# Substitutions in a minibinder against Corynebacterium maltokinase

The target is maltokinase from Corynebacterium.

Target sequence: MTNYEQMLAEARFYGAKSEAIDAVDVIDSRLVGHYRHELLQVTHGGVQDFYQVLTDADGDALHRSQPAGAYARSLAESRLGTVHGSFPYPADAPVRAFEGEQSNTSLIVEADPPVMLKAFRKLEAGLNPDVELLSRIGDCPHVAGVYGWVTQEIGRETYTLAMAQQFIEGGRDGWELALSYARTGGSFAEEARMLGEATRAVHVALAAEFGVEEQHAEIRAGELDRHLEQLAARNPDVEKHANQAHDLYASLAGEMTTVHRVHGDLHLGQVLRTDDRYLLIDFEGEPARSLADRQLPDSPLRDVAGVLRSLDYAAHFHADSPDPQKWVAEASEAFLAGYGIRRTPLLDAYVLDKALYEVVYEADNRPDWVGIPLSAVTRLLS

Starting binder sequence: GIITRAEFEELYDLIEAMADPDLSPEDREEAKREALEMLDEFAGDPHGVMMAQRPLFRVEAYQLR

Computed backbone of the complex, before any changes:
């Protein structure tokens, strides 16, 4: 008998560790080799969440290579859920598993070409946005194309269990790459320009595939203003700047803006640099937003602002980085040039919104870093 | 507890070491073990751990292969 409460308390993928578990119900259970594939309904704090696990006598097993191989085999053999597209690898291909992930479990199937297999641990009703967006823009050279995915019905709802996609060989993490440049003071301008071009190309592909809408900018401003009120209630430095922030958001009235599908959670940690290009990855959007909200059109400037904010953090992350203000100014201008826009009040509003959130986050979690986003707020409002 | 700037810098030095070609395979594996131990020690700070966890996975999956 698996002690599910203990297993979840120890699992990196289980995010509600601060709340007591009221119940764990096994919704589905079947054999996968010597392991059990299970769907769990977890009740905590009046909320019910669904999780995918692969278990043995010792608990969750999907992070180990042999159980991961059994999981990958059952997908290739169409033994789990309903298959869409394909899982294009030999059933006996070796599989690399990893211990360090929290949200999803990523597996590398050692086929030719190799395949990235993403198992979604916390399940949400509906088509996962990573699958939805990437399966439709696979011709874009700045994303990893989707080969297939698998779904399963629970009651009247459909859940995405896993996705197979192109494994981007030789990719280097964009956040770590930017840190390496900033730490030595080396110019990141050419890299940032390339990232801007990649981001533009992805936005063009999403706009072409899913369409565009024109909206009154005050709709966007209203969302930012509501977020401002929440943040100001939590933090006195945000409260100090609240009237100026509101004035910026109010100044957007009368403007029109274009919205379309976007990445939704873009920053340097969501990009890979290969020998010749940048690719954007992980299109699930912000975890705190509902799936329905993440499937709505949004301003592409939200993604642009995310990159700009992460460049500022990279510049200041190491205490000994030379001349961080010059580094970030040059990288930011190059990124915007590659993307093909200039600074505007609307872009400034999205950057300010993220910086205000960062002030609250750093004050709560890393007080010696609050100066980074607070300086950005001050510059934007001066 | 709360992840400090010094703790983030230490974790990132370990992540760099696990991918450093000038270190022995044994030293690189030790750096990985230490990085994972730090992530487990900060399990009560999910925001900080989430921000640090992606670089570790990316180095292991993309750069060490």

All structures and binding effects described here are computed rather than measured, and they may be mistaken.

## Helices 2 and 3 near target R12 and Q102

The first variant, L36S with D40E, is expected to be a weaker binder than the starting design. In binder helix 2, L36 grazes target R12, E99 and G100, while D40 forms a salt bridge with target R12. The variant cannot be placed reliably on the target, so its contacts are unknown. Serine removes hydrophobic bulk and glutamate holds the same charge farther out, and either could be responsible. The starting sequence remains the working design.

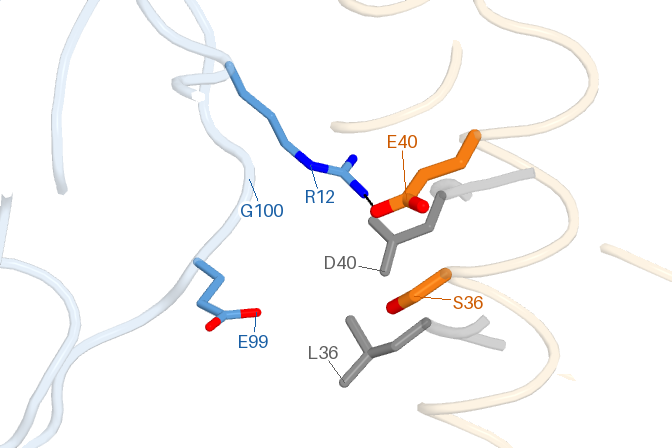
L36S and D40E near target R12, E99 and G100, with old side chains in gray, new ones in orange and target residues in blue. These views use one predicted model apiece and draw its polar contacts as dashes; a bond that most other predictions lack is treated as absent in the text.

V49L and R54K, both in helix 3, are predicted to be harmless but bring no gain, and are not kept. Leucine only brushes target Q102, against which valine rests. Lysine reproduces the arginine's hydrogen bond to target Q270 and salt bridge with target D282, suggesting that either long, positive side chain serves here.

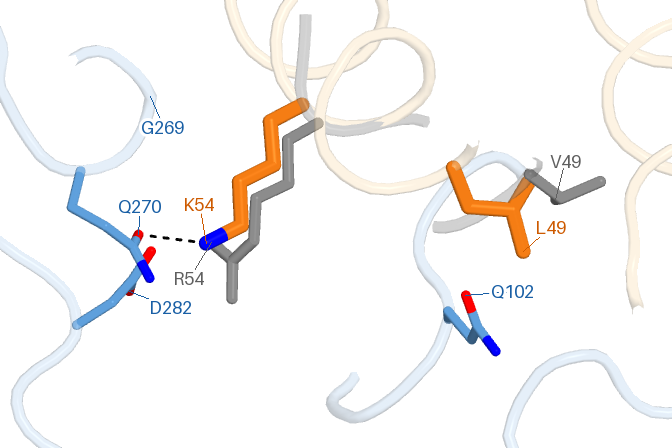
R54K and V49L with target Q102, G269, Q270 and D282.

## Helix 3 along target R96 to S106, with helix 1 substitutions

Combining I15M with E60K is expected to reduce affinity sharply, and the pair is dropped. Binder I15, in helix 1, has no persistent target contact, whereas E60 lies against target F98. No dependable model of the complex emerges. Placing a positive charge near target R96 may be unfavorable, although an effect of methionine on the binder's fold cannot be excluded.

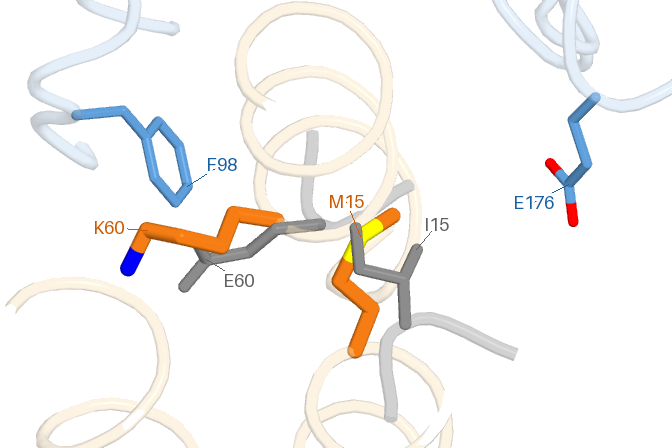
E60K and I15M with target F98 and E176.

The variant carrying I15L and A61E is expected to be a much weaker binder and is also discarded. Binder A61 sits against target F98, and its backbone hydrogen-bonds to target R96. The variant's placement is uncertain, but glutamate may be too large for so close an approach. Because this variant and the previous one both replace I15, that residue could also matter.

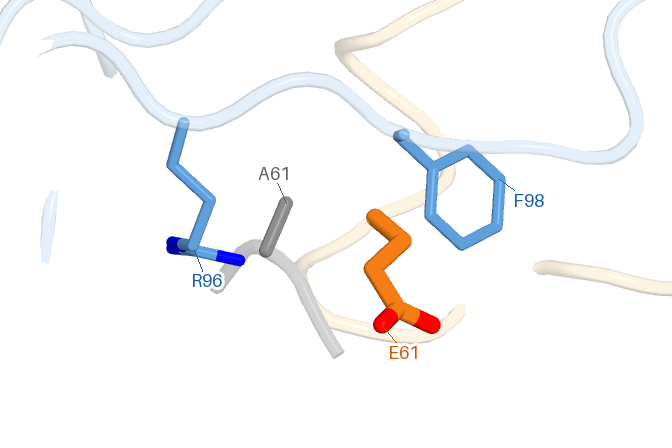
A61E beside target R96 and F98.

E16L together with F57L is predicted to be very harmful, leaving the working design unchanged. Binder E16, in helix 1, makes no lasting contact, while the F57 ring in helix 3 lies against target F98, E101 and S106. The variant has no trustworthy bound structure. Leucine, though hydrophobic, may lack the broad, flat face needed to cover this patch.

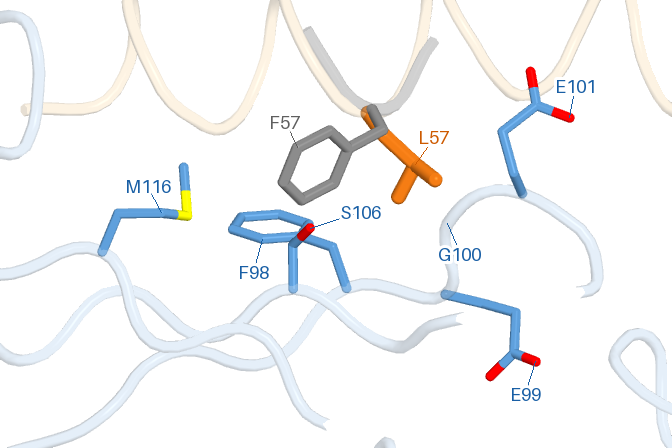
F57L among target F98, E99, G100, E101, S106 and M116.

A different pair at these positions, E16R and F57W, is expected to leave affinity about the same and is not adopted. Binder W57 retains target E101 and S106 and trades F98 for M116, while binder Y62 loses contact with target G171. Binder R16 brings a like charge near target R183. The contrast with leucine suggests that position 57 needs an aromatic ring, though the partner substitutions differ.

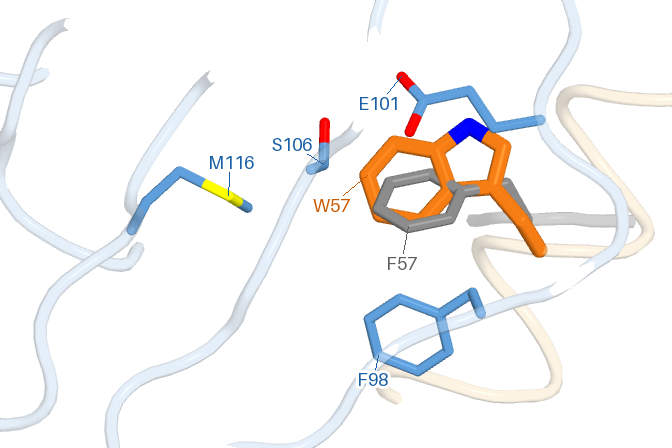
F57W with target F98, E101, S106 and M116.

E16N with Q53D is expected to reduce affinity and is set aside. In helix 3, Q53 rests on the target loop formed by G100, E101 and Q102 and hydrogen-bonds to its backbone. The variant's binding position is unresolved. Aspartate is shorter, cannot donate hydrogen bonds from its side chain and adds negative charge near target E101, which makes it a plausible cause.

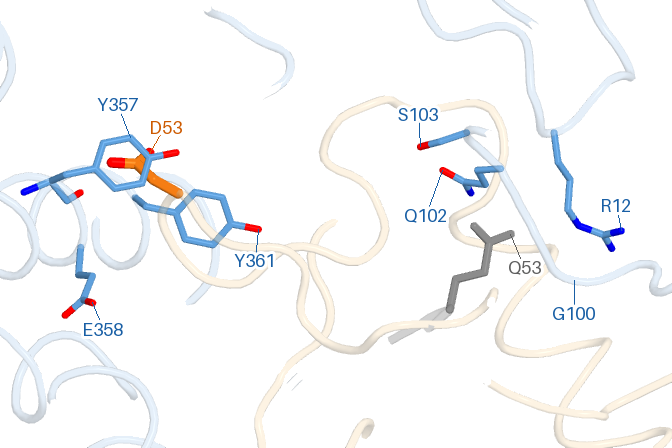
Q53D, laid onto the earlier design's pose, with target R12, G100, Q102, S103, Y357, E358 and Y361.

Pairing Q53Y with F57N is likewise predicted to be harmful, so the starting sequence stays in place. Again the complex cannot be modelled with confidence. Tyrosine may be too bulky for the glutamine's place on the target loop, and asparagine removes the ring that covers target F98. Their effects cannot be separated.

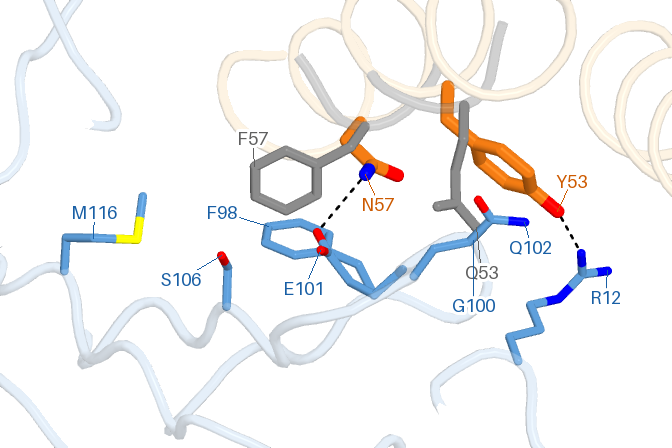
Q53Y and F57N with target R12, F98, G100, E101, Q102, S106 and M116.

## The N-terminal end and the middle of helix 3

I2K with P55T is expected to enhance affinity greatly, and this variant becomes the working design. In the binder's N-terminal loop, I2 simply leans on target N365, whereas lysine hydrogen-bonds to that residue's backbone. In helix 3, P55 skims target D173 and W175, while threonine settles against target E176. Replacing proline also restores a backbone amide hydrogen, which may steady the helix.

Elsewhere, binder R5 gains contact with target D368, and binder E9 and H47 form hydrogen bonds to target H318 and Y361, respectively. Binder F8 loses target R366, and binder Q53 no longer rests on target G100 and E101. The interface seems to resettle broadly, and neither substitution alone can be credited.

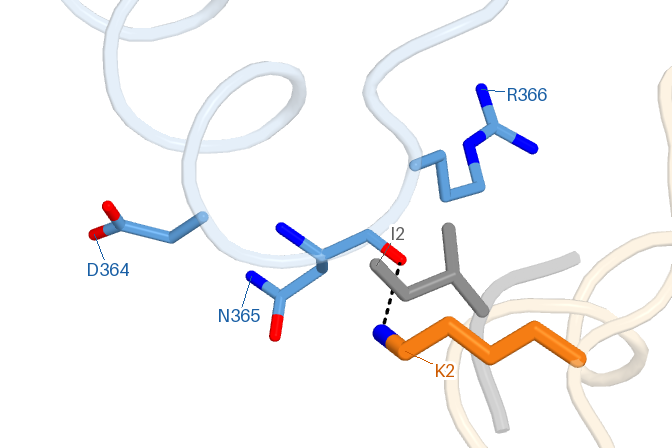
I2K beside target D364, N365 and R366.

Adding F8T and R58N is expected to give a stronger binder, and both are carried into the working design. In helix 1, threonine touches target F317 and W369 just as phenylalanine does, so a large ring appears unnecessary. In helix 3, R58 forms salt bridges with target D173 and D282 and a hydrogen bond to the backbone of target G269. Asparagine instead hydrogen-bonds to target D173 and lies against it and L272.

Binder H47 and R54 gain hydrogen bonds to target N365 and Q270, respectively, and binder M51 meets target H267. Binder Q63 loses its bond to the backbone of target D173. The smaller side chains may allow a closer fit that outweighs the lost salt bridges.

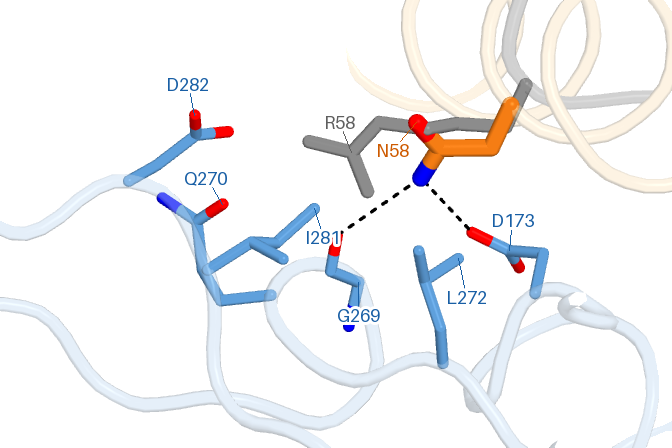
R58N with target D173, G269, Q270, L272, I281 and D282.

## Helix 1 and the binder's ends

E9K with Y12I is predicted to be strongly harmful and is not retained. Binder E9 hydrogen-bonds to target H318; lysine still touches that residue but loses the bond and brings positive charge near target R183. Binder Y12 hydrogen-bonds to target W175 and covers W175, L179 and F317, of which isoleucine reaches only F317. Both charge repulsion and poorer coverage of this hydrophobic patch could contribute.

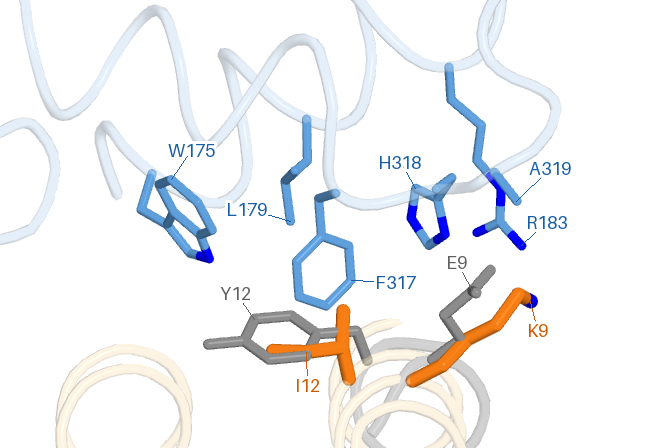
Y12I and E9K with target W175, L179, R183, F317, H318 and A319.

No appreciable change in affinity is expected from N58K with R65E, so the working design stands. Lysine trades the asparagine's hydrogen bond to target D173 for a salt bridge and also bonds to the backbone of target G269. At the binder's C-terminus, R65 lies along target I108, P114 and F167 and pairs with target E110 and E169, whereas glutamate merely grazes target R96. Either those contacts add little or the lysine offsets their loss.

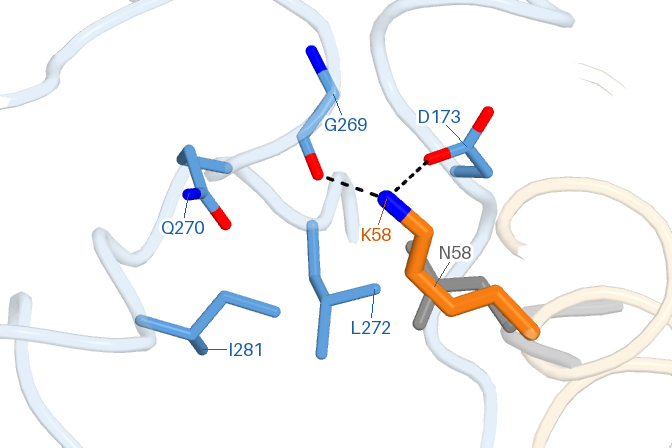
N58K with target D173, G269, Q270, L272 and I281.

D13E and E16I, both in helix 1, are predicted to be harmless, with no benefit, and are not taken forward. Glutamate preserves the salt bridge from binder position 13 to target R183, suggesting that charge matters more than length. Binder E16 only skirts target E176 and R183, and the isoleucine's closer contact with E176 makes no evident difference.

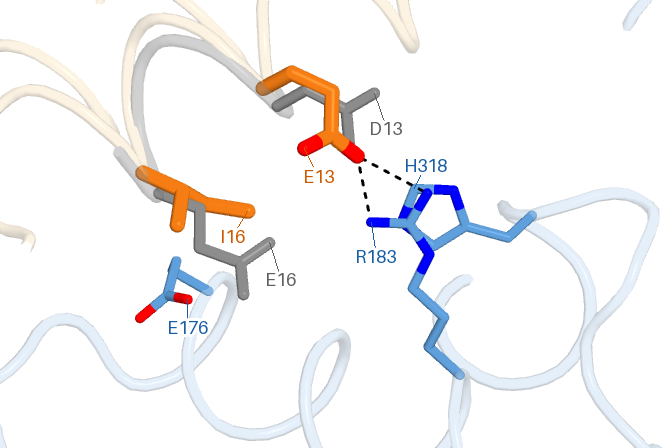
D13E and E16I with target E176, R183 and H318.

With K2A and V59R, the design is expected to be a far weaker binder, and both substitutions are rejected. Alanine cannot make the lysine's hydrogen bond to the backbone of target N365 and scarcely reaches N365 or R366. In helix 3, V59 has no regular target contact, while arginine forms a salt bridge with target E176. Meanwhile, binder R5, D13 and H47 lose polar links to target D368, R183 and Y361, respectively, and binder D45 and G48 form new ones. The result fits an anchoring role for K2, but the arginine could also be shifting the binder.

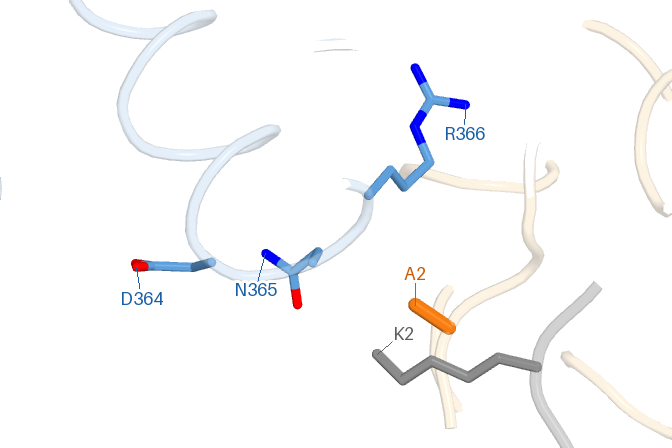
K2A beside target D364, N365 and R366.

Y12F with E16G is expected to have essentially no effect on affinity and does not replace the working design. Phenylalanine loses the hydrogen bond to target W175 but still covers target W175, L179 and F317. Set beside Y12I, this suggests that the ring matters more than the hydroxyl. Glycine hardly contacts target E176, consistent with a minor role for binder position 16.

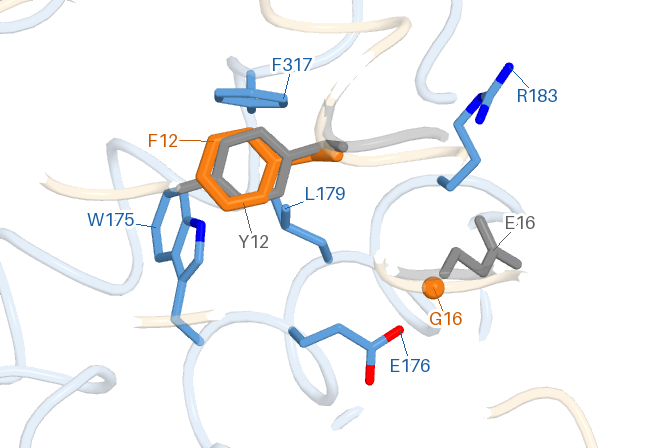
Y12F and E16G with target W175, E176, L179, R183 and F317.

## The resulting interface

The best design overall carries I2K, F8T, P55T and R58N. Its interface is modelled with confidence, and it is expected to be a much stronger binder than the starting design.

Final binder sequence: GKITRAETEELYDLIEAMADPDLSPEDREEAKREALEMLDEFAGDPHGVMMAQRTLFNVEAYQLR

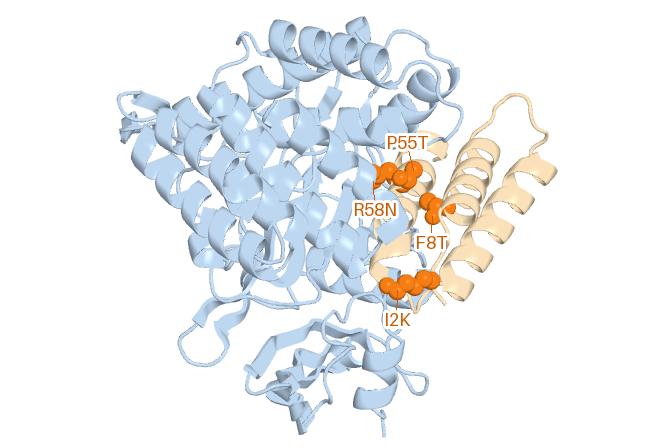
The whole final complex, with the target in pale blue, the binder in pale orange and side chains that differ from the start as orange spheres.

Because every variant changes a pair of residues, preferences at single positions are inferences. The predictions favor aromatic rings at binder position 12, against target W175, L179 and F317, and at position 57, against the target surface around E101 and S106. They favor lysine at binder position 2 to reach the backbone of target N365, and threonines at 8 and 55. Binder position 58 suits asparagine, and possibly lysine, beside target D173.

The favored designs also complement the target's charges and polar groups. Binder position 54 is positive near target D282, position 13 is acidic near target R183, and binder E9 hydrogen-bonds to target H318. Binder position 16 appears permissive, and R65 may be dispensable.

The predictions argue against smaller, nonaromatic residues at binder positions 12 and 57, lysine at 9 or 60, glutamate at 61, and the pairing of K2A with V59R. Binder I15, L36, D40 and Q53 are best left as they are, since every variant that replaces them is expected to reduce affinity.